# A helical minibinder for a cyclic nucleotide-binding domain protein

A surface that mixes exposed hydrocarbon with polar groups poses a double problem: a binder must cover the greasy parts and compensate any polar atoms it takes away from water. This site, on a cyclic nucleotide-binding domain-containing protein from Alphaproteobacteria, was such a surface. The starting design, a 63-residue minibinder, met it with its second and third helices. All structures and binding effects here were predicted by computer, not measured in a laboratory.

Target sequence: MHCNSLNNNHTNILSSSKKTQLFRKNQTIYSEKEKINNIFIILDGFVESSSSKKCSQKKITLQKGSSLGLIDTILDRPYSRNMCAKSTVSLAVIDKDFLKDILFNNSFSSVLIKSLVIDIDNKYPHTWS

Starting binder sequence: MREELIKTLEELHKAYSKNHPKHAKLIKKAIKEGKGDSSEKNKIIIKIAIFLLRLRLKLEKQN

Co-folded model of the target and the binder:
């Protein structure tokens, strides 16, 4: 029951940006190792997350409220997973430089975010993009 | 609503206190910081923190 509330926090950021992009079933949203330019939030539909790397080959279905590319952006690395639309998908589009600008400081909240991203990636490498 | 965001951080602080003391300490400091800063930038930062805190607990439960 908490999955939608887990990800609702990004909705207000997205409504202010007003950039959306639509994908059809089986369209690629992005591929692993591709240069990152944007973070996405799923507004509607289903996305399949996958990787060719043996340690993180588990396919994961993501839905409304999930972020794509947030962890990769904070870690300043290329997209770490393949994201494919498994239905019609509506995505909010956030420029990675906007996110980097708001996190460019040493506030306790920014330090916490960076620490969490490192912890998640160390314990569950390449499982989340 | 900033008050709801702070309440959520307080709940997450409680959830982190036993098994994640380093992050619990940072959450407590972020709460104090958030009470003193009502800017829209800080609200966005707190929302990102809450998302990651919930994700970390979800992944721990699943693995």

Each round made substitutions in the reference, meaning the best binder so far, and was compared with it.

## The rim of the site

Round 1 changed the binder's lysine 47 to leucine and isoleucine 50 to leucine. Lys47 had rested against target Asn12, while Ile50 had no lasting partner. Predicted affinity was about the same, and the reference was kept. Leu47 lay against target His10, which Leu50 only grazed. Hydrocarbon apparently had little to gain on this polar stretch.

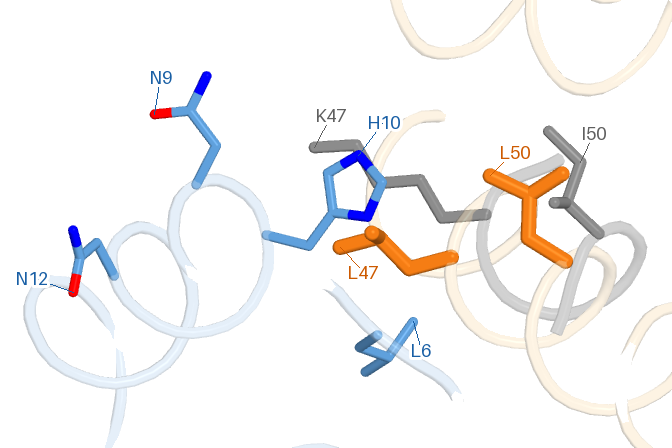
Lysine 47 to leucine and isoleucine 50 to leucine near target His10 and Asn12, with old side chains gray, new ones orange and target residues blue. These views use one predicted model apiece and draw its polar contacts as dashes; the description keeps to bonds found in a majority of the models.

Round 2 took histidine 23 to phenylalanine. The histidine had hydrogen-bonded to target Ser115 and touched Leu116 and Asp119. By the model, the variant was about as likely to bind, so it was set aside. Phenylalanine touched the same residues without the hydrogen bond, suggesting that ring packing could stand in for it.

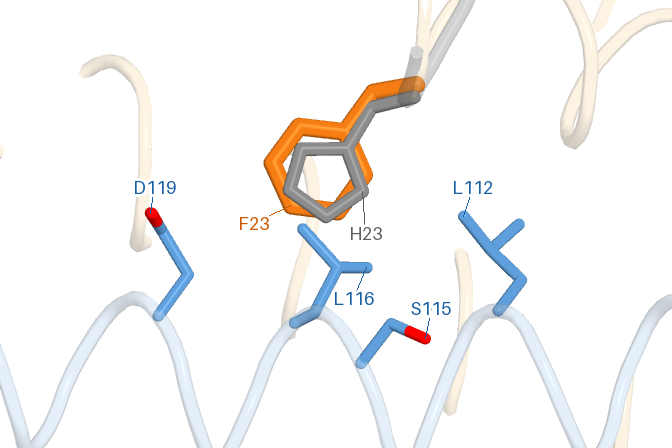
Histidine 23 to phenylalanine, beside target Ser115, Leu116 and Asp119.

Round 3 paired glutamate 33 to glutamine with isoleucine 48 to valine. Glu33 had touched target Ser107 and Phe108, hydrogen-bonding to Ser109 and to the backbone of Phe108 and Ser109. Ile48 had leaned on target Ile113. Predicted affinity hardly moved, and neither substitution was kept. Gln33 lost the bonds to Ser109, while Val48 met target Leu70, Leu103 and Ile113. Either both changes were mild or they offset each other.

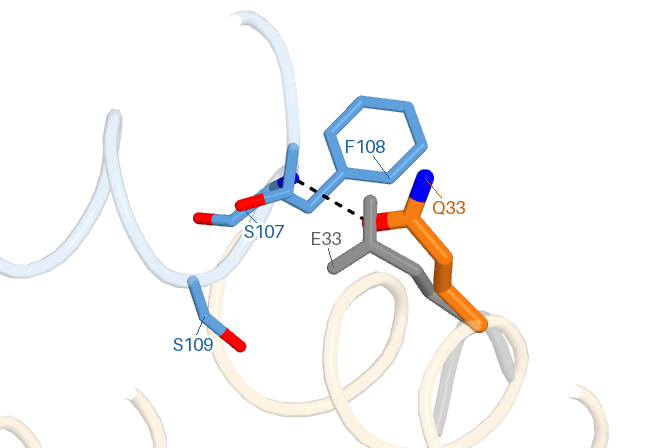
Glutamate 33 to glutamine, beside target Ser107, Phe108 and Ser109.

In round 4, the substitution was asparagine 42 to tyrosine, at a position that had just brushed target Ser109. The model left the likelihood of binding essentially unchanged, and the reference stood. Tyrosine also only brushed Ser109, so its ring probably had little target surface within reach.

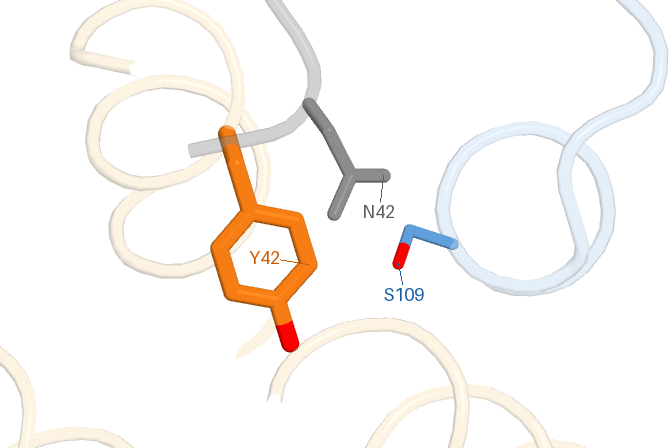
Asparagine 42 to tyrosine, near target Ser109.

## The hydrophobic face around Ile102 and Leu112

Round 5 combined lysine 14 to proline with isoleucine 45 to leucine. Lys14 had made no steady contact with the target, and Ile45 had sat against target Ile102 and Ser109. Predicted affinity was higher, and this design became the reference.

Leu45 kept those neighbors and added target Leu103 and Ile113, although binder Ala30, Ala49 and Leu53 gave up some packing. Leucine branches farther from the backbone than isoleucine, which may have suited this hydrophobic patch. Pro14 stayed clear of the target, but an effect on the binder's fold could not be excluded.

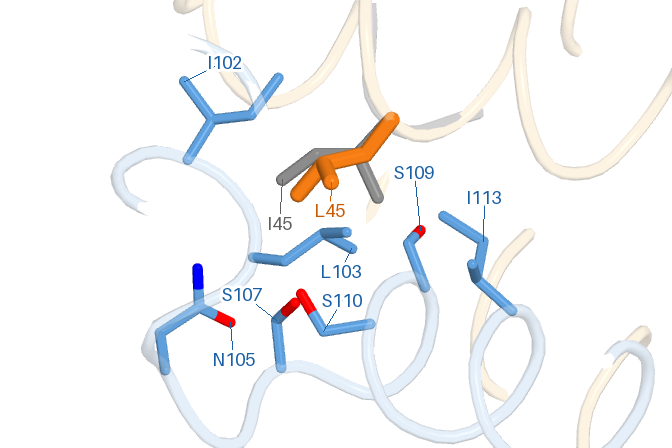
Isoleucine 45 to leucine, among target Ile102, Leu103, Ser109 and Ile113.

Round 6 changed lysine 29 to methionine, where the lysine had lain on target Phe108. The variant was about as likely to bind, by the model, and was not retained. Methionine lay on the same ring. Both residues offer a flexible, largely nonpolar chain, which was probably all this contact used.

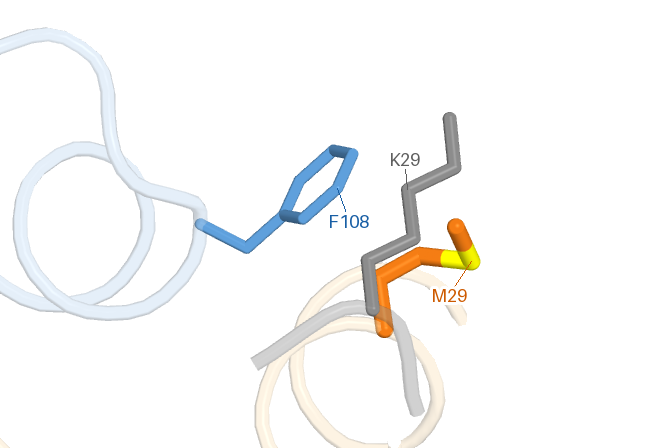
Lysine 29 to methionine, against target Phe108.

Round 7 tested leucine 26 to arginine. The leucine had nestled against target Val111 and Leu112. The model made this variant far less likely to bind, and it was dropped. No reliable bound arrangement emerged, so there were no new contacts to read. A charged group probably could not replace hydrocarbon against side chains that offered it no polar partner.

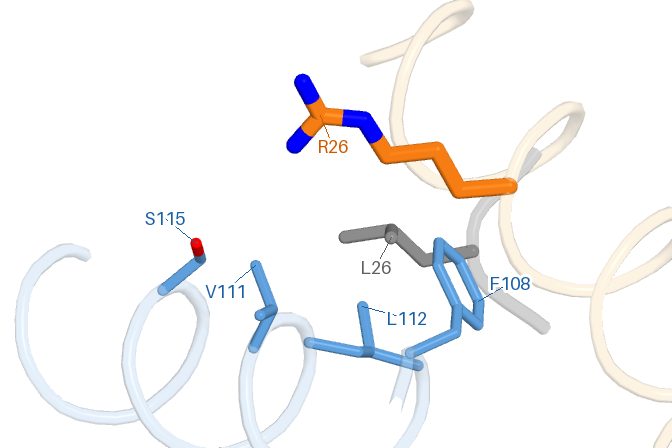
Leucine 26 to arginine, with target Phe108, Val111, Leu112 and Ser115.

Round 8 brought together leucine 45 to phenylalanine and leucine 55 to glutamate. Leu45 had covered target Ile102, Leu103, Ser109 and Ile113, and Leu55 had touched Ile120 and Trp128. Predicted affinity was lower, so the reference remained.

Phe45 kept Ile102 and Ile113 but traded Leu103 and Ser109 for target Asp101, Asn105 and Ser110. Binder Lys41 formed a salt bridge with Asp101, though both it and Ile44 lost Ile102. Glu55 found no steady partner. A poorly fitting ring, the loss of hydrophobic cover at position 55, or both could have been responsible.

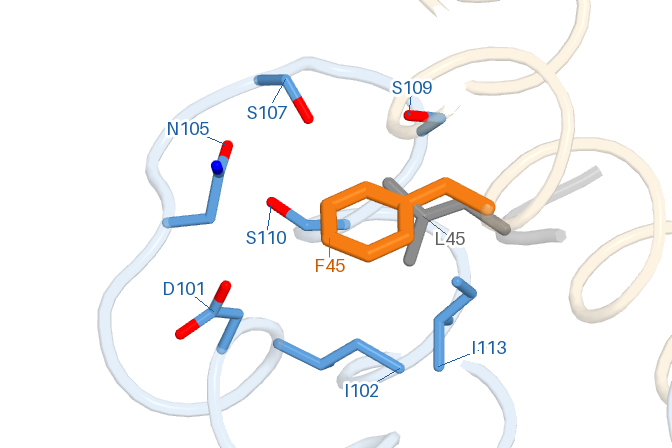
Leucine 45 to phenylalanine, among target Asp101, Ile102, Asn105, Ser110 and Ile113.

## Along the helix from Phe108 to Asp119

Round 9 made two substitutions, alanine 30 to threonine and arginine 56 to glutamine. Ala30 had touched target Phe108. Arg56 had touched Ile120 and formed a salt bridge with Asp119, close to the like-charged target Lys123. Predicted affinity stayed level, and the pair was not adopted.

Thr30 hydrogen-bonded to the Phe108 backbone and touched Ser109, while Gln56 hydrogen-bonded to Asp119 and stayed on Ile120. The salt bridge may have been worth little because repulsion from Lys123 came with it.

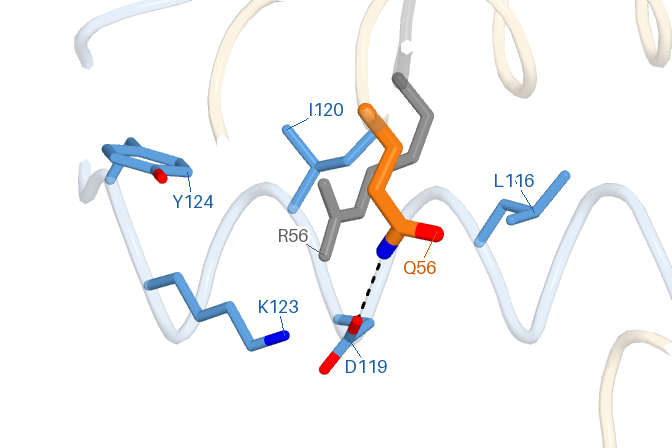
Arginine 56 to glutamine, near target Asp119, Ile120 and Lys123.

Round 10 changed glutamate 33 to leucine, leucine 45 to tyrosine and glutamate 60 to isoleucine. Glu33 had hydrogen-bonded at target Phe108 and Ser109, Leu45 had filled the Ile102 patch, and Glu60 had skimmed target Tyr124. This design was much less likely to bind, by the model, and was discarded.

Leu33 retained only packing on Phe108, and Ile60 had no lasting contact. Tyr45 touched Ser109 and Ile113 but left Ile102 and Leu103. That echoed the displaced ring of round 8, although the simultaneous changes left the cause uncertain.

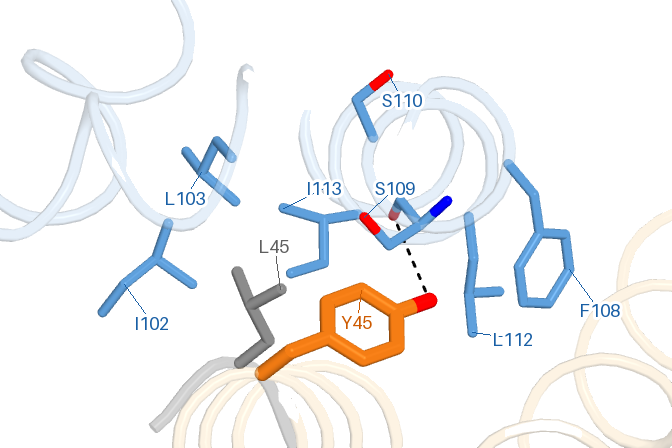
Leucine 45 to tyrosine, with target Ile102, Leu103, Ser109 and Ile113.

Round 11 joined alanine 30 to aspartate with glutamate 33 to serine. Both original residues had touched target Phe108, with Glu33 also supplying its hydrogen bonds. Predicted affinity was far lower, and the reference was unchanged.

Asp30 sat against Phe108, Ser33 made no steady contact, and binder Lys29 came off that ring. A carboxylate pressed against a nonpolar side chain may have been costly, and serine was probably too short to cover what glutamate had.

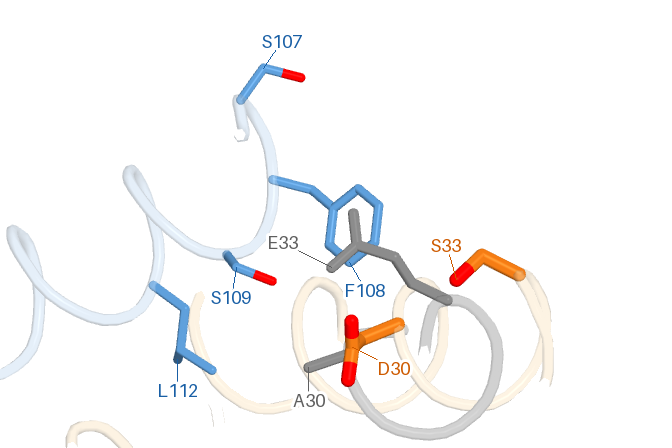
Alanine 30 to aspartate and glutamate 33 to serine, near target Ser107, Phe108 and Ser109.

Round 12 introduced leucine 26 to aspartate, isoleucine 48 to phenylalanine and leucine 59 to phenylalanine. Leu26 had contacted target Val111 and Leu112; Ile48, target Leu14, Leu70 and Ile113; and Leu59, target Tyr124. By the model, binding became far less likely, and all three were abandoned. The complex could not be placed with confidence. Given round 7, a charge at position 26 was a plausible cause, but either ring might have contributed.

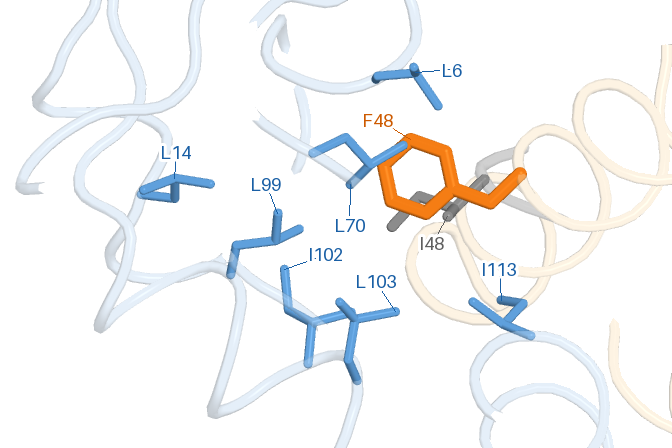
Isoleucine 48 to phenylalanine, with target Leu14, Leu70, Leu103 and Ile113.

## The N-terminal segment and its neighbors

Round 13 changed lysine 47 to glutamate. In the current reference, the lysine had only grazed target Ile13. The variant was more likely to bind, by the model, and took over as the reference.

Glu47 lay along target His10, Thr11 and Asn12, hydrogen-bonding to Asn12 and to the backbone of Thr11, Asn12 and Ile13. Here a loop entered a helix, an arrangement that typically leaves backbone NH groups unpaired. The carboxylate probably capped them, as neither lysine nor the leucine of round 1 could.

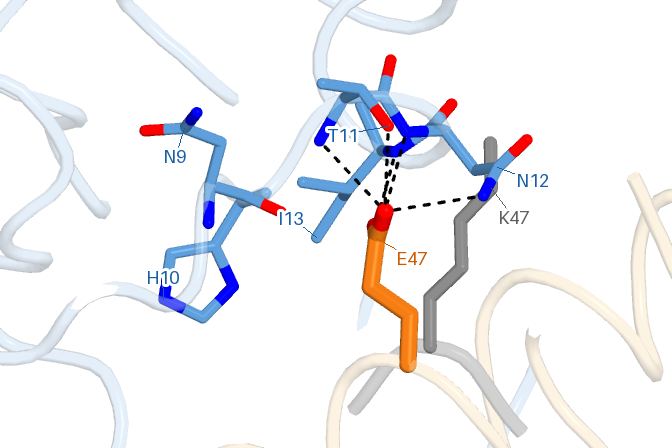
Lysine 47 to glutamate, beside target His10, Thr11, Asn12 and Ile13.

Round 14 coupled glutamate 33 to valine with leucine 55 to phenylalanine. Glu33 had still been bonded at target Phe108 and Ser109, and Leu55 had touched target Leu6, Ile120 and Trp128. Predicted affinity showed no real change, and the reference was retained.

Val33 touched only Phe108, while Phe55 kept Ile120 and Trp128. The hydrogen bonds of Glu33 thus seemed dispensable, at least in this combination, so their loss alone was a doubtful explanation for rounds 10 and 11.

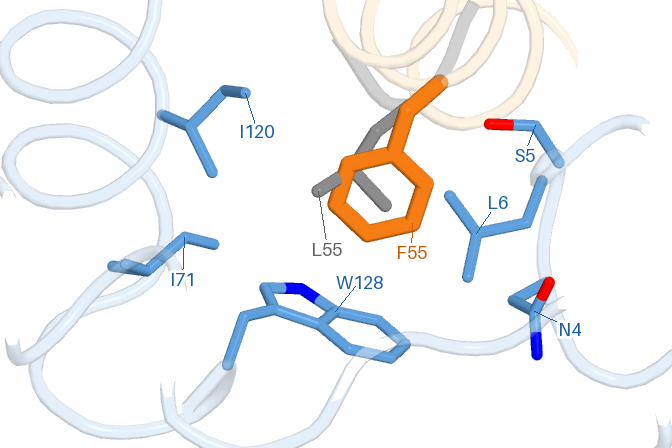
Leucine 55 to phenylalanine, near target Leu6, Ile120 and Trp128.

Round 15 comprised methionine 1 to serine, phenylalanine 51 to tyrosine and glutamine 62 to glutamate. Of the old residues, only Phe51 had steadily touched the target, at Leu6, Asn8, His10 and Leu70. Predicted affinity came out higher, making this the new reference.

Tyr51 preserved that packing, reached target Ser66 and Ser67, and hydrogen-bonded to Ser67, including its backbone. Binder Ser1 and Glu62 remained off the interface. The added hydroxyl, finding a partner while the ring kept its contacts, was the likeliest explanation, though it was never tested alone.

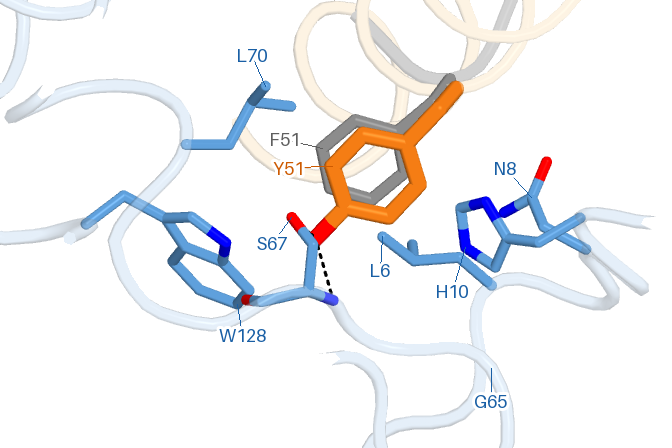
Phenylalanine 51 to tyrosine, among target Leu6, Asn8, His10, Ser67 and Leu70.

Round 16 changed leucine 45 to phenylalanine, isoleucine 48 to phenylalanine and arginine 56 to tyrosine. Leu45 had occupied the Ile102 patch, Ile48 had touched target Ile13, Leu70 and Ile113, and Arg56 had paired with target Asp119. Predicted affinity was much lower, and the design was rejected.

Phe45 lost Ile102, and Phe48 left Ile113 while reaching target Ile39, Leu99 and Leu103. Tyr56 touched Asp119 and Ile120 without a salt bridge. Since round 9 had tolerated losing that bridge, crowding by the new rings seemed the more probable cause.

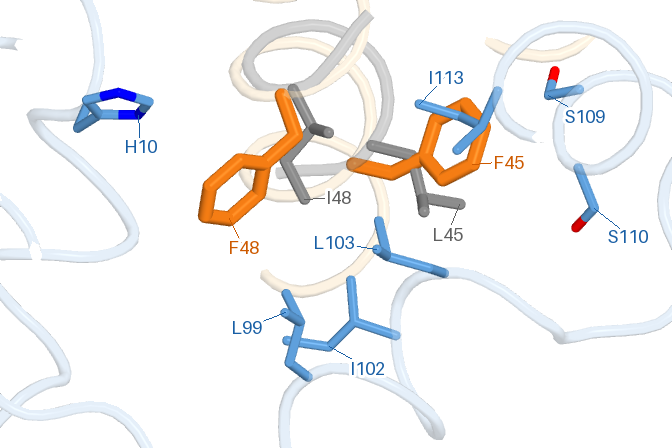
Leucine 45 to phenylalanine and isoleucine 48 to phenylalanine, among target Leu99, Ile102, Leu103 and Ile113.

## The complete interface

The best design was that of round 15, which also carried the substitutions of rounds 5 and 13. Its interface was modelled with confidence, and its predicted affinity was far higher than the starting binder's.

Final binder sequence: SREELIKTLEELHPAYSKNHPKHAKLIKKAIKEGKGDSSEKNKILIEIAIYLLRLRLKLEKEN

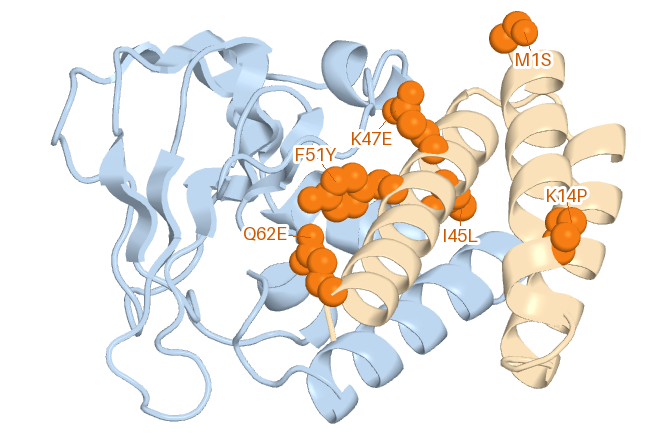
The final complex, with the target pale blue, the binder pale orange and side chains that differ from the start as orange spheres.

## What this target wants

The predictions favored an aliphatic core: binder Leu26 on target Val111 and Leu112, Leu45 on Ile102, Leu103 and Ile113, and isoleucine or possibly valine at position 48, near target Leu70. Binder Ile44 and Leu52 flanked this core but were never varied. Position 55 appeared to suit leucine or phenylalanine, against target Ile120 and Trp128.

At the polar edge, the model favored side chains matched to particular partners. The clearest was binder Glu47, against the target backbone from Thr11 to Ile13, followed by Tyr51, with its hydroxyl at target Ser67. Binder positions 23, 29, 42 and 56 accepted the alternatives tried in rounds 2, 6, 4 and 9, and position 33 accepted glutamine or valine, all without predicted gain.

The firmest thing to avoid was a charge at binder position 26. Aromatic rings at 45 or 48, aspartate at 30 with serine at 33, and glutamate at 55 also accompanied lower predicted affinity, though only in combinations that left individual blame uncertain.